Mutations in a nanobody modelled against a plasmid stabilization protein

The target was a plasmid stabilization protein from Saprospirales, or possibly one domain of it.

Target sequence: MEPTYQIVLSSGAQQNLRDIYDYLHDHVSLETAEHVKEGLEAAIARLSQSPEANGLLKGHSSSIVYRRVLKWSYRIIFTIEEKQLIVVVIRVDNQKMSPSSLENLP

Starting nanobody binder, numbered sequentially along the chain: QVQLAESGGGLVQAGGSLRLSCAASGRGYHIINMGWFRQAPGKERDFVAGIEWFIGRTYYADSVKGRFTITRDNYKNTLYLQMDSLKPEDTAVYYCKGRFYDEYTGSPEEVWGQGTLVTVSS

Here is the predicted structure of the unmutated complex.
């Protein structure tokens, strides 16, 4: 029987989602901002099931095990607190914009 | 420190309705889940309803299914309990409980409110 994980967004991830929404709202449209927000939130929600099945994040220097899932051009980076059955979303970024962004992971 | 503040309790006649609120306040914590418990005189504290905060999945004790509705407002960090078709056996002190993630320590903490009295007269 597969356990269900509860999901939290770090302060950084919350800011990432807000920044994505604001950019799309201001430079594309309200409709696009809402659509992207909903899709990212749905992709995050799916991490409640089998979060460990998602691929490991590579190219970072931290000893902490990070994993990632992709939605459109966005990358959702998270950790798993297995003993507590919690998924912590650390970052949501655009994988095309900053290869060096991985160096700033906690 | 996270604090929980309940409101909305009171006296109501059987068949009536009440809406309870619980506002979460504090810095440096993120809500994992929240819920309502109740304690009738001379009884132990019983689960009433709960909600997973990000996903919004809800859970209800059998005794309240179909009559009570738990909801949350992510923007206000506030939990609600809509109680319809109230019965005298719903008379109890209702407590808000939250489980919070401390981003700094990586440890969850549980917090209880002080409770709000609901009295349902026949």
């Amino acid at each position: 029987m597969e356990p269900t994980y509860q999901i939290v967004l770090s302060s950084g991830a919350q800011q990432n989602l807000r920044d994505i929404y604001d950019y799309l709202h201001d430079h594309v449209s309200l409709e696009t901002a809402e659509h992207v927000k909903e899709g990212l939130e749905a992709a995050i929600a799916r991490l409640s099931q089998s979060p460990e099945a998602n691929g490991l994040l590579k190219g970072h220097s931290s000893s902490i095990v990070y994993r990632r899932v992709l939605k459109w051009s966005y990358r959702i980076i998270f950790t798993i607190e297995e003993k507590q059955l919690i998924v912590v979303v650390i970052r949501v970024d655009n994988q095309k914009m900053s290869p060096s962004s991985l160096e700033n992971l906690p | 420190q996270v604090q929980l503040a309940e409101s909305g309790g009171g006296l109501v006649q059987a068949g009536g309705s009440l809406r309870l609120s619980c506002a979460a306040s504090g810095r440096g914590y993120h809500i994992i889940n929240m819920g309502w418990f109740r304690q009738a005189p001379g009884k132990e504290r019983d689960f009433v309803a709960g909600i997973e905060w990000f996903i919004g999945r809800t859970y209800y004790a059998d005794s309240v299914k179909g009559r009570f509705t738990i909801t949350r407002d992510n923007y206000k960090n506030t939990l609600y309990l809509q109680m319809d078709s109230l019965k005298p056996e719903d008379t109890a002190v209702y407590y808000c409980k939250g489980r919070f993630y401390d981003e700094y320590t990586g440890s969850p903490e549980e917090v209880w409110g002080q409770g709000t009295l609901v009295t349902v007269s026949s």

All structures and outcomes were computed rather than measured, with each effect judged by comparing predicted interfaces.

Trial 1 changed the binder's isoleucine 32 to leucine, glutamate 52 to tyrosine and glutamate 103 to threonine. Predicted affinity was far lower, and the starting design remained the baseline. Ile32 in CDR1 had rested on target Gln6 and Val8, Glu52 in CDR2 had grazed Gln6, and Glu103 in CDR3 had hydrogen-bonded to target Ser11. The mutant could not be placed reliably, so its contacts offered no explanation.

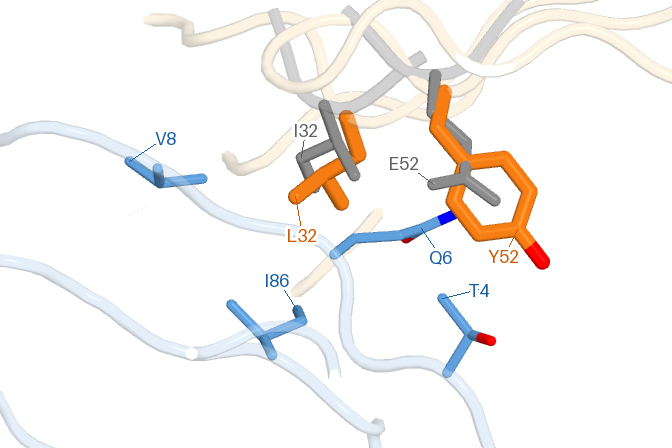
Isoleucine 32 to leucine and glutamate 52 to tyrosine near target Gln6 and Val8, with old side chains gray, new ones orange and target residues blue. In every panel, a dashed line is a polar contact in that particular model; the text follows the consensus of the predictions, so the two can differ.

Trial 2 changed isoleucine 32 to valine and proline 108 to valine. It came out ahead in the prediction and became the baseline. The smaller Val32 kept target Gln6 and Val8 and added Ile86, while Val108 in CDR3 retained only Gln84 of proline's partners, Gln84 and Ile86. The binder's Tyr101 reached target Glu81 and its Gly106 backbone bonded to Gln84, although its His30 lost a bond to Ser11. The loops may have settled better against the target's strands.

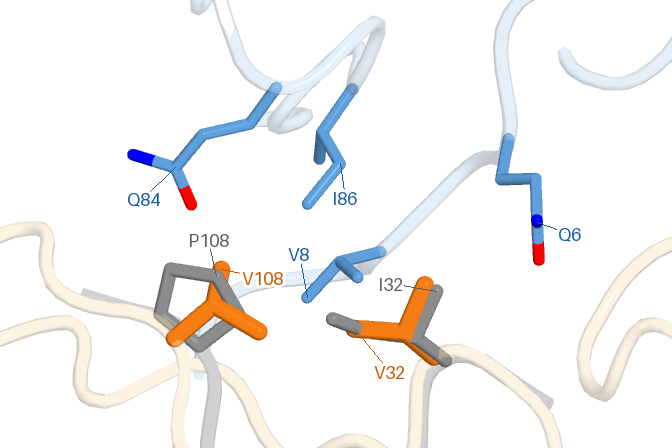
Isoleucine 32 to valine and proline 108 to valine, with target Gln6, Val8, Gln84 and Ile86.

Trial 3 changed isoleucine 55 to threonine and returned valine 108 to proline. Predicted affinity hardly moved, and neither mutation was kept. Position 55 in CDR2 shifted from target Ile7 to Ala45, and position 108 stayed against Gln84. New hydrogen bonds from the binder's Arg99 to target Gln84 perhaps offset those lost by its Gly106 and His30.

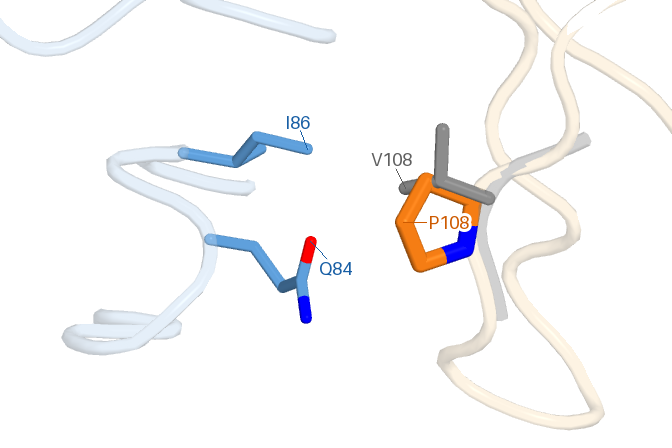
Valine 108 to proline, with target Gln84 and Ile86.

Trial 4 changed histidine 30 to serine and asparagine 33 to histidine, both in CDR1. The pair fell behind in the prediction and was dropped. Ser30 preserved hydrogen bonds to target Gln14 and the Leu9 backbone but lacked the ring's packing on Val8, Ser10 and Ser11. His33 only brushed target Gln6, which the compact asparagine amide had both hydrogen-bonded to and lain against. Either loss could have contributed.

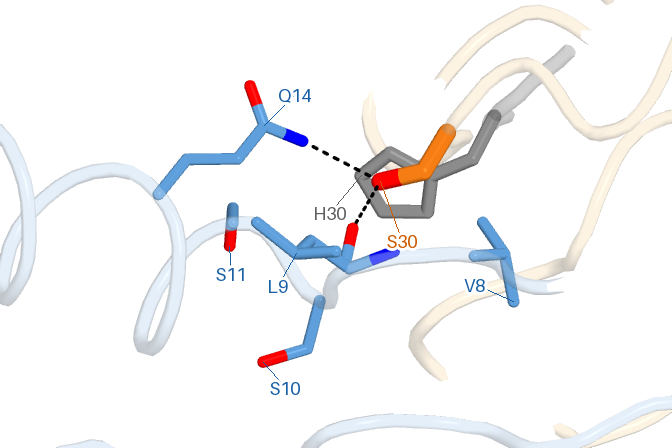
Histidine 30 to serine, with target Val8, Leu9, Ser10, Ser11 and Gln14.

Trial 5 changed isoleucine 55 to threonine, arginine 99 to phenylalanine and glutamate 103 to aspartate. Predicted affinity was lower, so the baseline stood. Asp103 reproduced glutamate's contacts with target Ser10 and Ser11. Thr55 had only a loose hold on target Ile7 and Ala45, and Phe99 in CDR3 lost arginine's light contact with Gln6, Gln84 and Ile86. The binder's Tyr101 also left target Glu81. The cost therefore seemed to lie away from position 103.

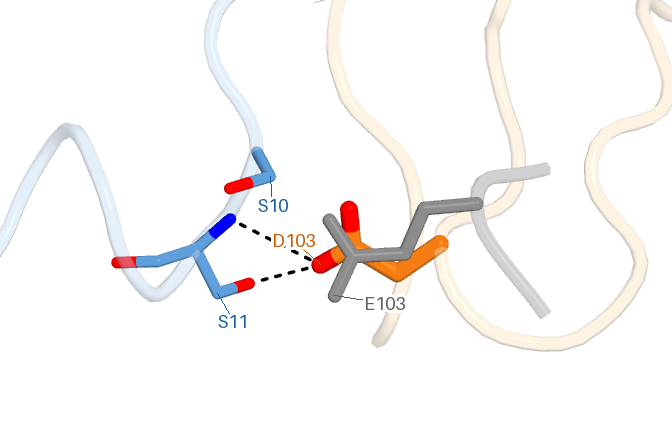
Glutamate 103 to aspartate, with target Ser10 and Ser11.

Trial 6 changed histidine 30 to serine, glutamate 103 to aspartate and glycine 106 to methionine. This design came out ahead in the prediction and replaced the baseline. Ser30 traded histidine's packing for an added hydrogen bond to the target's Ser11 backbone, and Asp103 still bonded to Ser11 through backbone and side chain. Met106 in CDR3 gave up glycine's backbone bond to target Gln84 but reached Ile64 and Pro106, nonpolar loop residues suited to its flexible, hydrophobic side chain. The binder's Arg99 bonded to Gln84 instead. The new packing plausibly helped, though no variant isolated it.

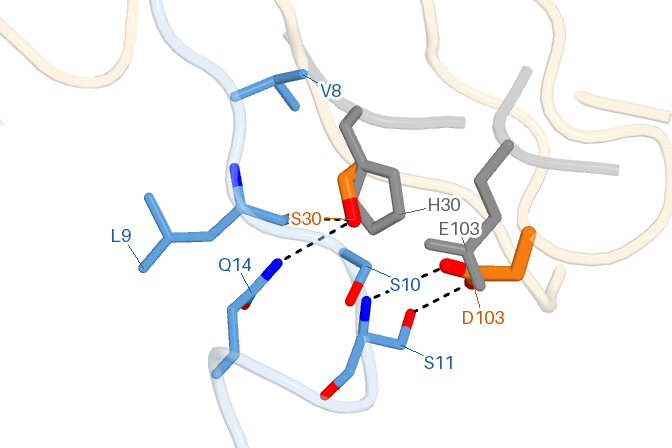
Histidine 30 to serine and glutamate 103 to aspartate, with target Val8 through Ser11 and Gln14.

Trial 7 changed arginine 57 to lysine, glutamate 109 to serine and glutamate 110 to aspartate. The prediction was level with the baseline, which was retained. Arg57 in CDR2 had merely grazed target Thr4, and none of the new residues held a contact. The binder's Arg99 lost its bond to target Gln84 at no evident cost.

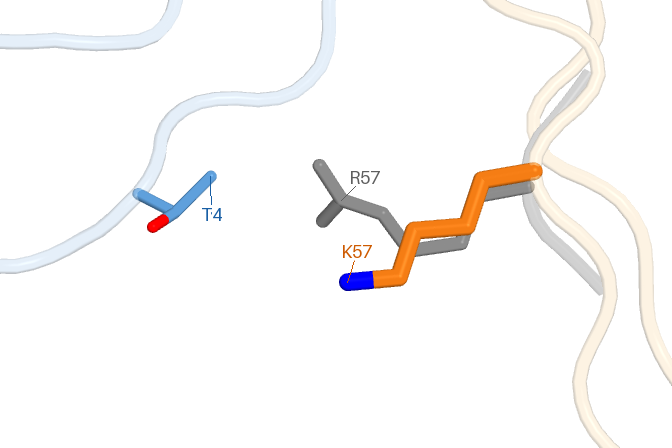
Arginine 57 to lysine, with target Thr4.

Trial 8 changed arginine 57 to lysine and serine 107 to threonine. Predicted affinity was essentially unchanged, and neither was adopted. Both mutations conserved side-chain chemistry, and only the faint contact with target Thr4 disappeared, since position 107 had no stable partner in either form.

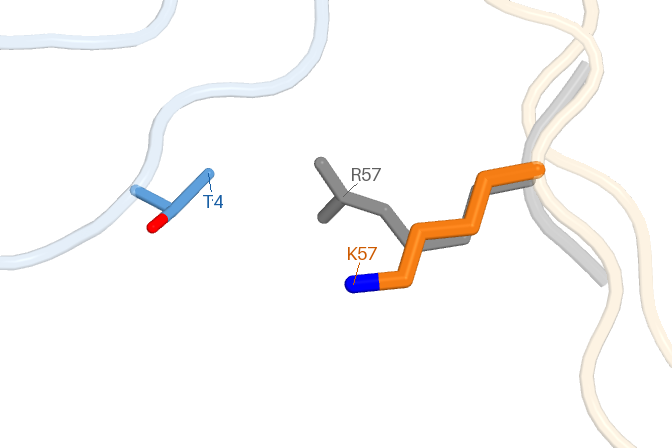
Arginine 57 to lysine, with target Thr4.

Trial 9 changed phenylalanine 54 to tryptophan and arginine 99 to histidine. The mutant had lower predicted affinity and was discarded. Trp54 in CDR2 occupied the same largely hydrophobic site as phenylalanine, between target strand residues Ile7 and Leu9 and helix residues Glu41, Ile44 and Ala45. The shorter His99 lost arginine's bond to target Gln84. Because that bond had seemed dispensable in trial 7, a poorer fit of the larger ring was also possible.

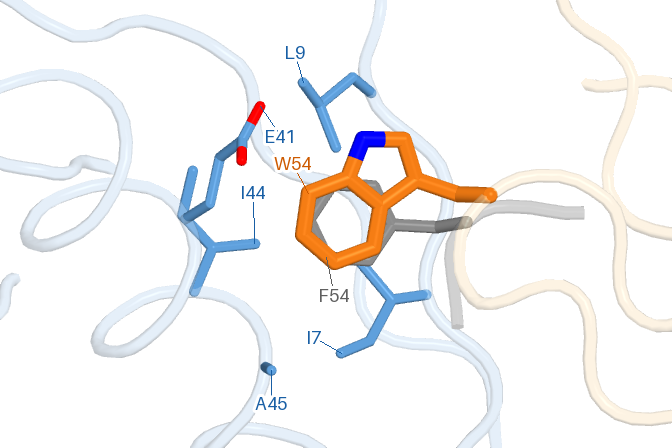
Phenylalanine 54 to tryptophan, with target Ile7, Leu9, Glu41, Ile44 and Ala45.

Trial 10 changed tyrosine 29 to threonine, glutamate 52 to histidine and valine 108 to tyrosine. It came out neither ahead nor behind in the prediction, leaving the baseline in place. Position 29 in CDR1 moved from skimming target Ser11 to skimming Gln14, His52 lay against Gln6 as glutamate had, and Tyr108 extended from Ile86 to Glu81. The binder's Ser30 lost its bond to target Gln14, so small gains and losses may have cancelled.

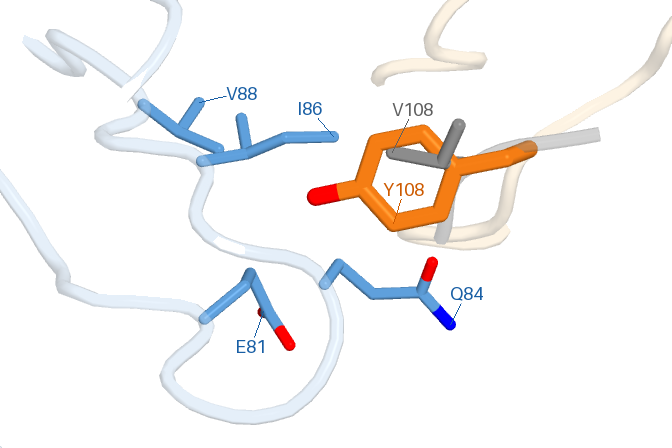
Valine 108 to tyrosine, with target Glu81, Gln84, Ile86 and Val88.

Trial 11 changed tyrosine 104 to leucine and glutamate 109 to serine. Predicted affinity stayed about the same, and the baseline was kept. Neither CDR3 position engaged the target steadily before or after, which probably explained the indifference to losing a ring and a charge.

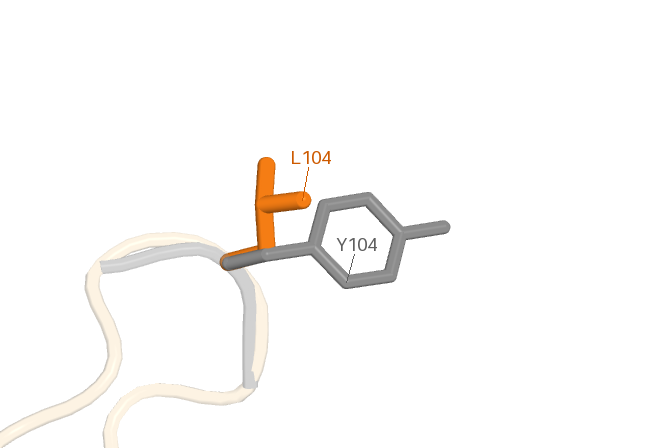
Tyrosine 104 to leucine, with no target residue near enough to draw.

Trial 12 changed tyrosine 101 to arginine and aspartate 103 to asparagine. The design came out far behind in the prediction and was set aside. Tyr101 had covered target Val8, Ser10 and Val88, and Asp103 had bonded to Ser11. The mutant adopted a different pose, with Arg101 forming a salt bridge to target Glu38 and lying on Ala42, and Asn103 bonding to Ser48. Placing a charge over the valines while neutralizing the Ser11 partner may have undone the original arrangement.

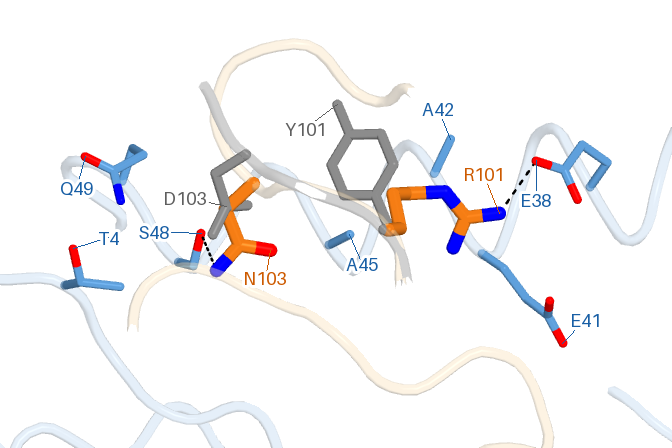
Tyrosine 101 to arginine and aspartate 103 to asparagine, with the old binder laid onto the new pose near target Glu38, Ala42 and Ser48.

Trial 13 changed glutamate 52 to tyrosine, tyrosine 101 to glutamine and valine 108 to alanine. Predicted affinity was much lower, and none was carried forward. The original residues had contacted target Gln6, the Val8 and Val88 surface, and Ile86, respectively. No dependable pose emerged, leaving the cause uncertain, although glutamine and alanine both offered less nonpolar surface to those strands.

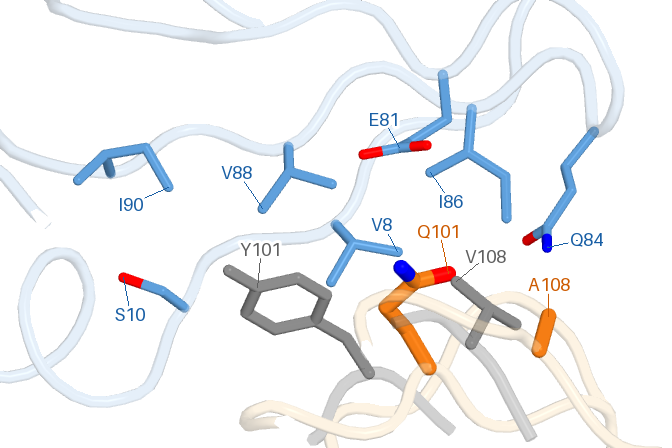
Tyrosine 101 to glutamine and valine 108 to alanine, with target residues including Val8, Ile86 and Val88.

Trial 14 changed serine 30 to phenylalanine and glutamate 52 to tryptophan. The prediction put it far behind the baseline, which stood. Phe30 spread over target Val8, Ser10, Ser11 and Gln14 but, lacking a hydroxyl, made none of serine's hydrogen bonds. Trp52 added target Thr4 to Gln6. The binder's Ile55, Tyr101 and Asp103 each lost packing, suggesting that the added bulk disturbed the surrounding interface.

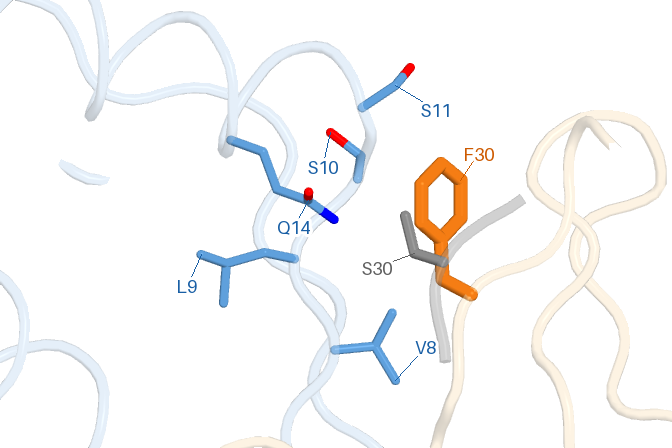
Serine 30 to phenylalanine, with target Val8 through Ser11 and Gln14.

Trial 15 changed tyrosine 101 to threonine and valine 108 to histidine. Predicted affinity fell sharply, and both were dropped. The short Thr101 scarcely reached target Val8 and Val88, whereas His108 kept Ile86 and added Gln84. The binder's Met106 also left target Ile64, and its Ser30 left Gln14. Since position 108 had tolerated a ring in trial 10, losing Tyr101 was the likelier cause.

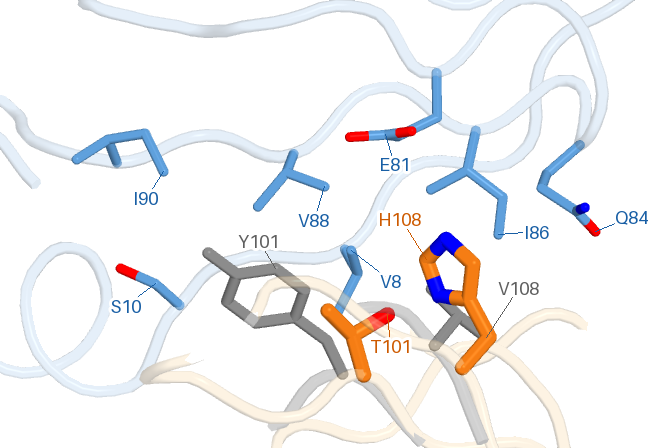
Tyrosine 101 to threonine and valine 108 to histidine, with target residues including Val8, Gln84, Ile86 and Val88.

Trial 16 changed glutamate 52 to threonine, isoleucine 55 to valine and aspartate 103 to proline. It trailed far behind in the prediction and was not kept. The shorter Thr52 and Val55 had only marginal contact with target Gln6 and Ala45, their predecessors' partners. Pro103, with no polar side chain, lost Ser11 entirely, and the binder's Ser30 lost its bonds to target Ser11 and Gln14. Disruption of this polar cluster probably contributed.

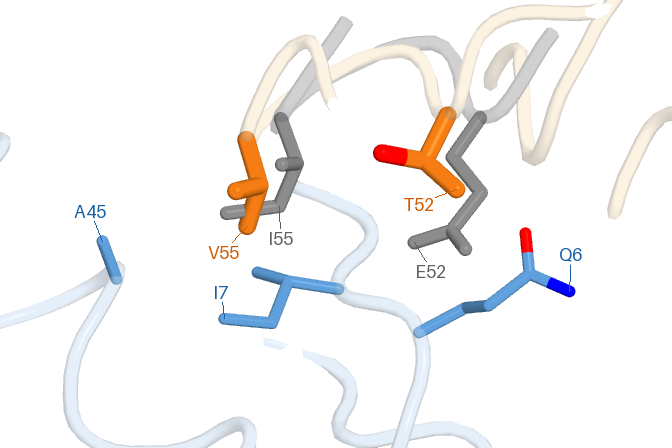
Isoleucine 55 to valine and glutamate 52 to threonine, with target Gln6, Ile7 and Ala45.

Trial 17 changed serine 30 to arginine, phenylalanine 54 to leucine and valine 108 to methionine. Predicted affinity was lower, and the baseline held. Arg30 still bonded to target Leu9 and Gln14, exchanging the Ser11 bond for packing, and Met108 added Gln84 to Ile86. Leu54 kept target Ile7 and Leu9 but lost Glu41, Ile44 and Ala45, suggesting that it was too small to bridge strand and helix.

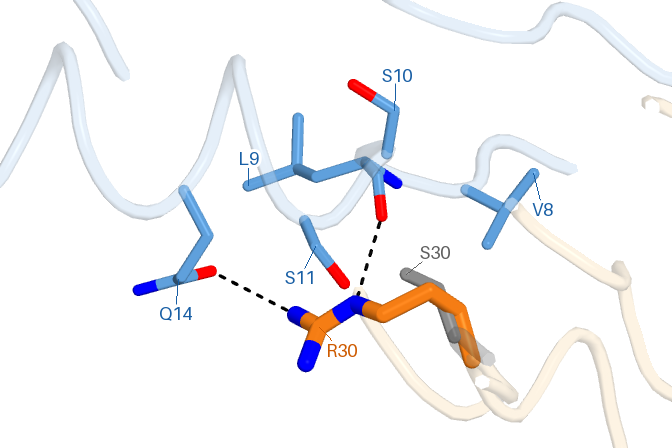
Serine 30 to arginine, with target Val8 through Ser11 and Gln14.

Trial 18 changed asparagine 33 to glycine and aspartate 103 to glutamate. The mutant came out behind in the prediction and was not adopted. Glu103 maintained the bonds to target Ser11 and added packing on Ser10, while Gly33 lost all hold on Gln6. As in trial 4, removing the asparagine was a plausible cause, although the binder's Ser30 also lost its bond to target Ser11.

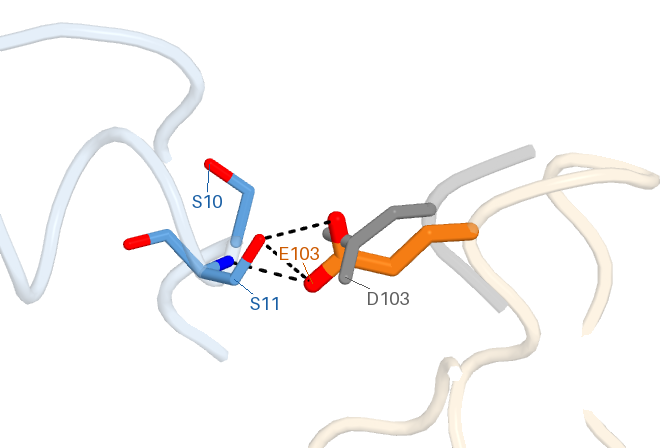
Aspartate 103 to glutamate, with target Ser10 and Ser11.

The best design overall came from trial 6, carrying Ser30, Val32, Asp103, Met106 and Val108. It had a confidently modelled interface and higher predicted affinity than the starting design.

Final sequence: QVQLAESGGGLVQAGGSLRLSCAASGRGYSIVNMGWFRQAPGKERDFVAGIEWFIGRTYYADSVKGRFTITRDNYKNTLYLQMDSLKPEDTAVYYCKGRFYDDYTMSVEEVWGQGTLVTVSS

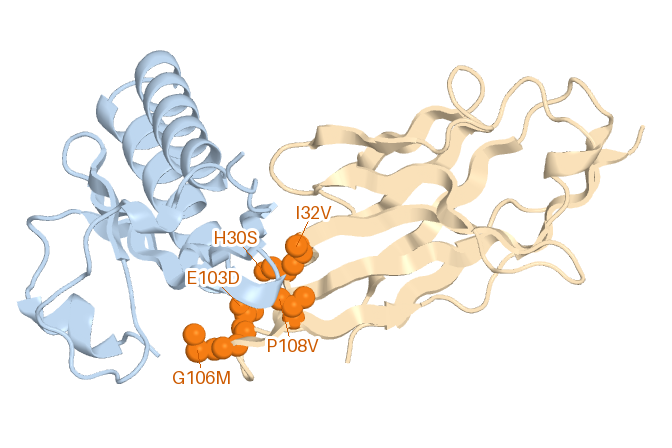
The whole final complex, with the target pale blue, the binder pale orange and side chains differing from the start as orange spheres.

The predictions favored a binder that covered the target's nonpolar strand surfaces and hydrogen-bonded to nearby polar groups, although every mutation was tested alongside others. The binder's Tyr101 lay over target Val8 and Val88, and its Phe54 spanned the site from Ile7 and Leu9 to Ile44 and Ala45. Hydrophobic side chains at binder positions 32, 55, 106 and 108 extended this cover to target Ile86, Ala45, Ile64 and Pro106. Favored polar partners were Ser30 for the target's Leu9 and Ser11 backbone and Gln14, Asn33 for target Gln6, and a carboxylate at 103 for target Ser11. Arg99 bonded to target Gln84, and designs replacing it fell behind, though the bond itself seemed optional.

The predictions disfavored designs that replaced Tyr101 or Asn33, resized Phe54, removed the acid at 103, or put tyrosine, tryptophan or threonine at 52, where histidine was tolerated. Binder position 108 accepted varied side chains, and the mutations tried at 29, 57, 104, 107, 109 and 110 made little predicted difference.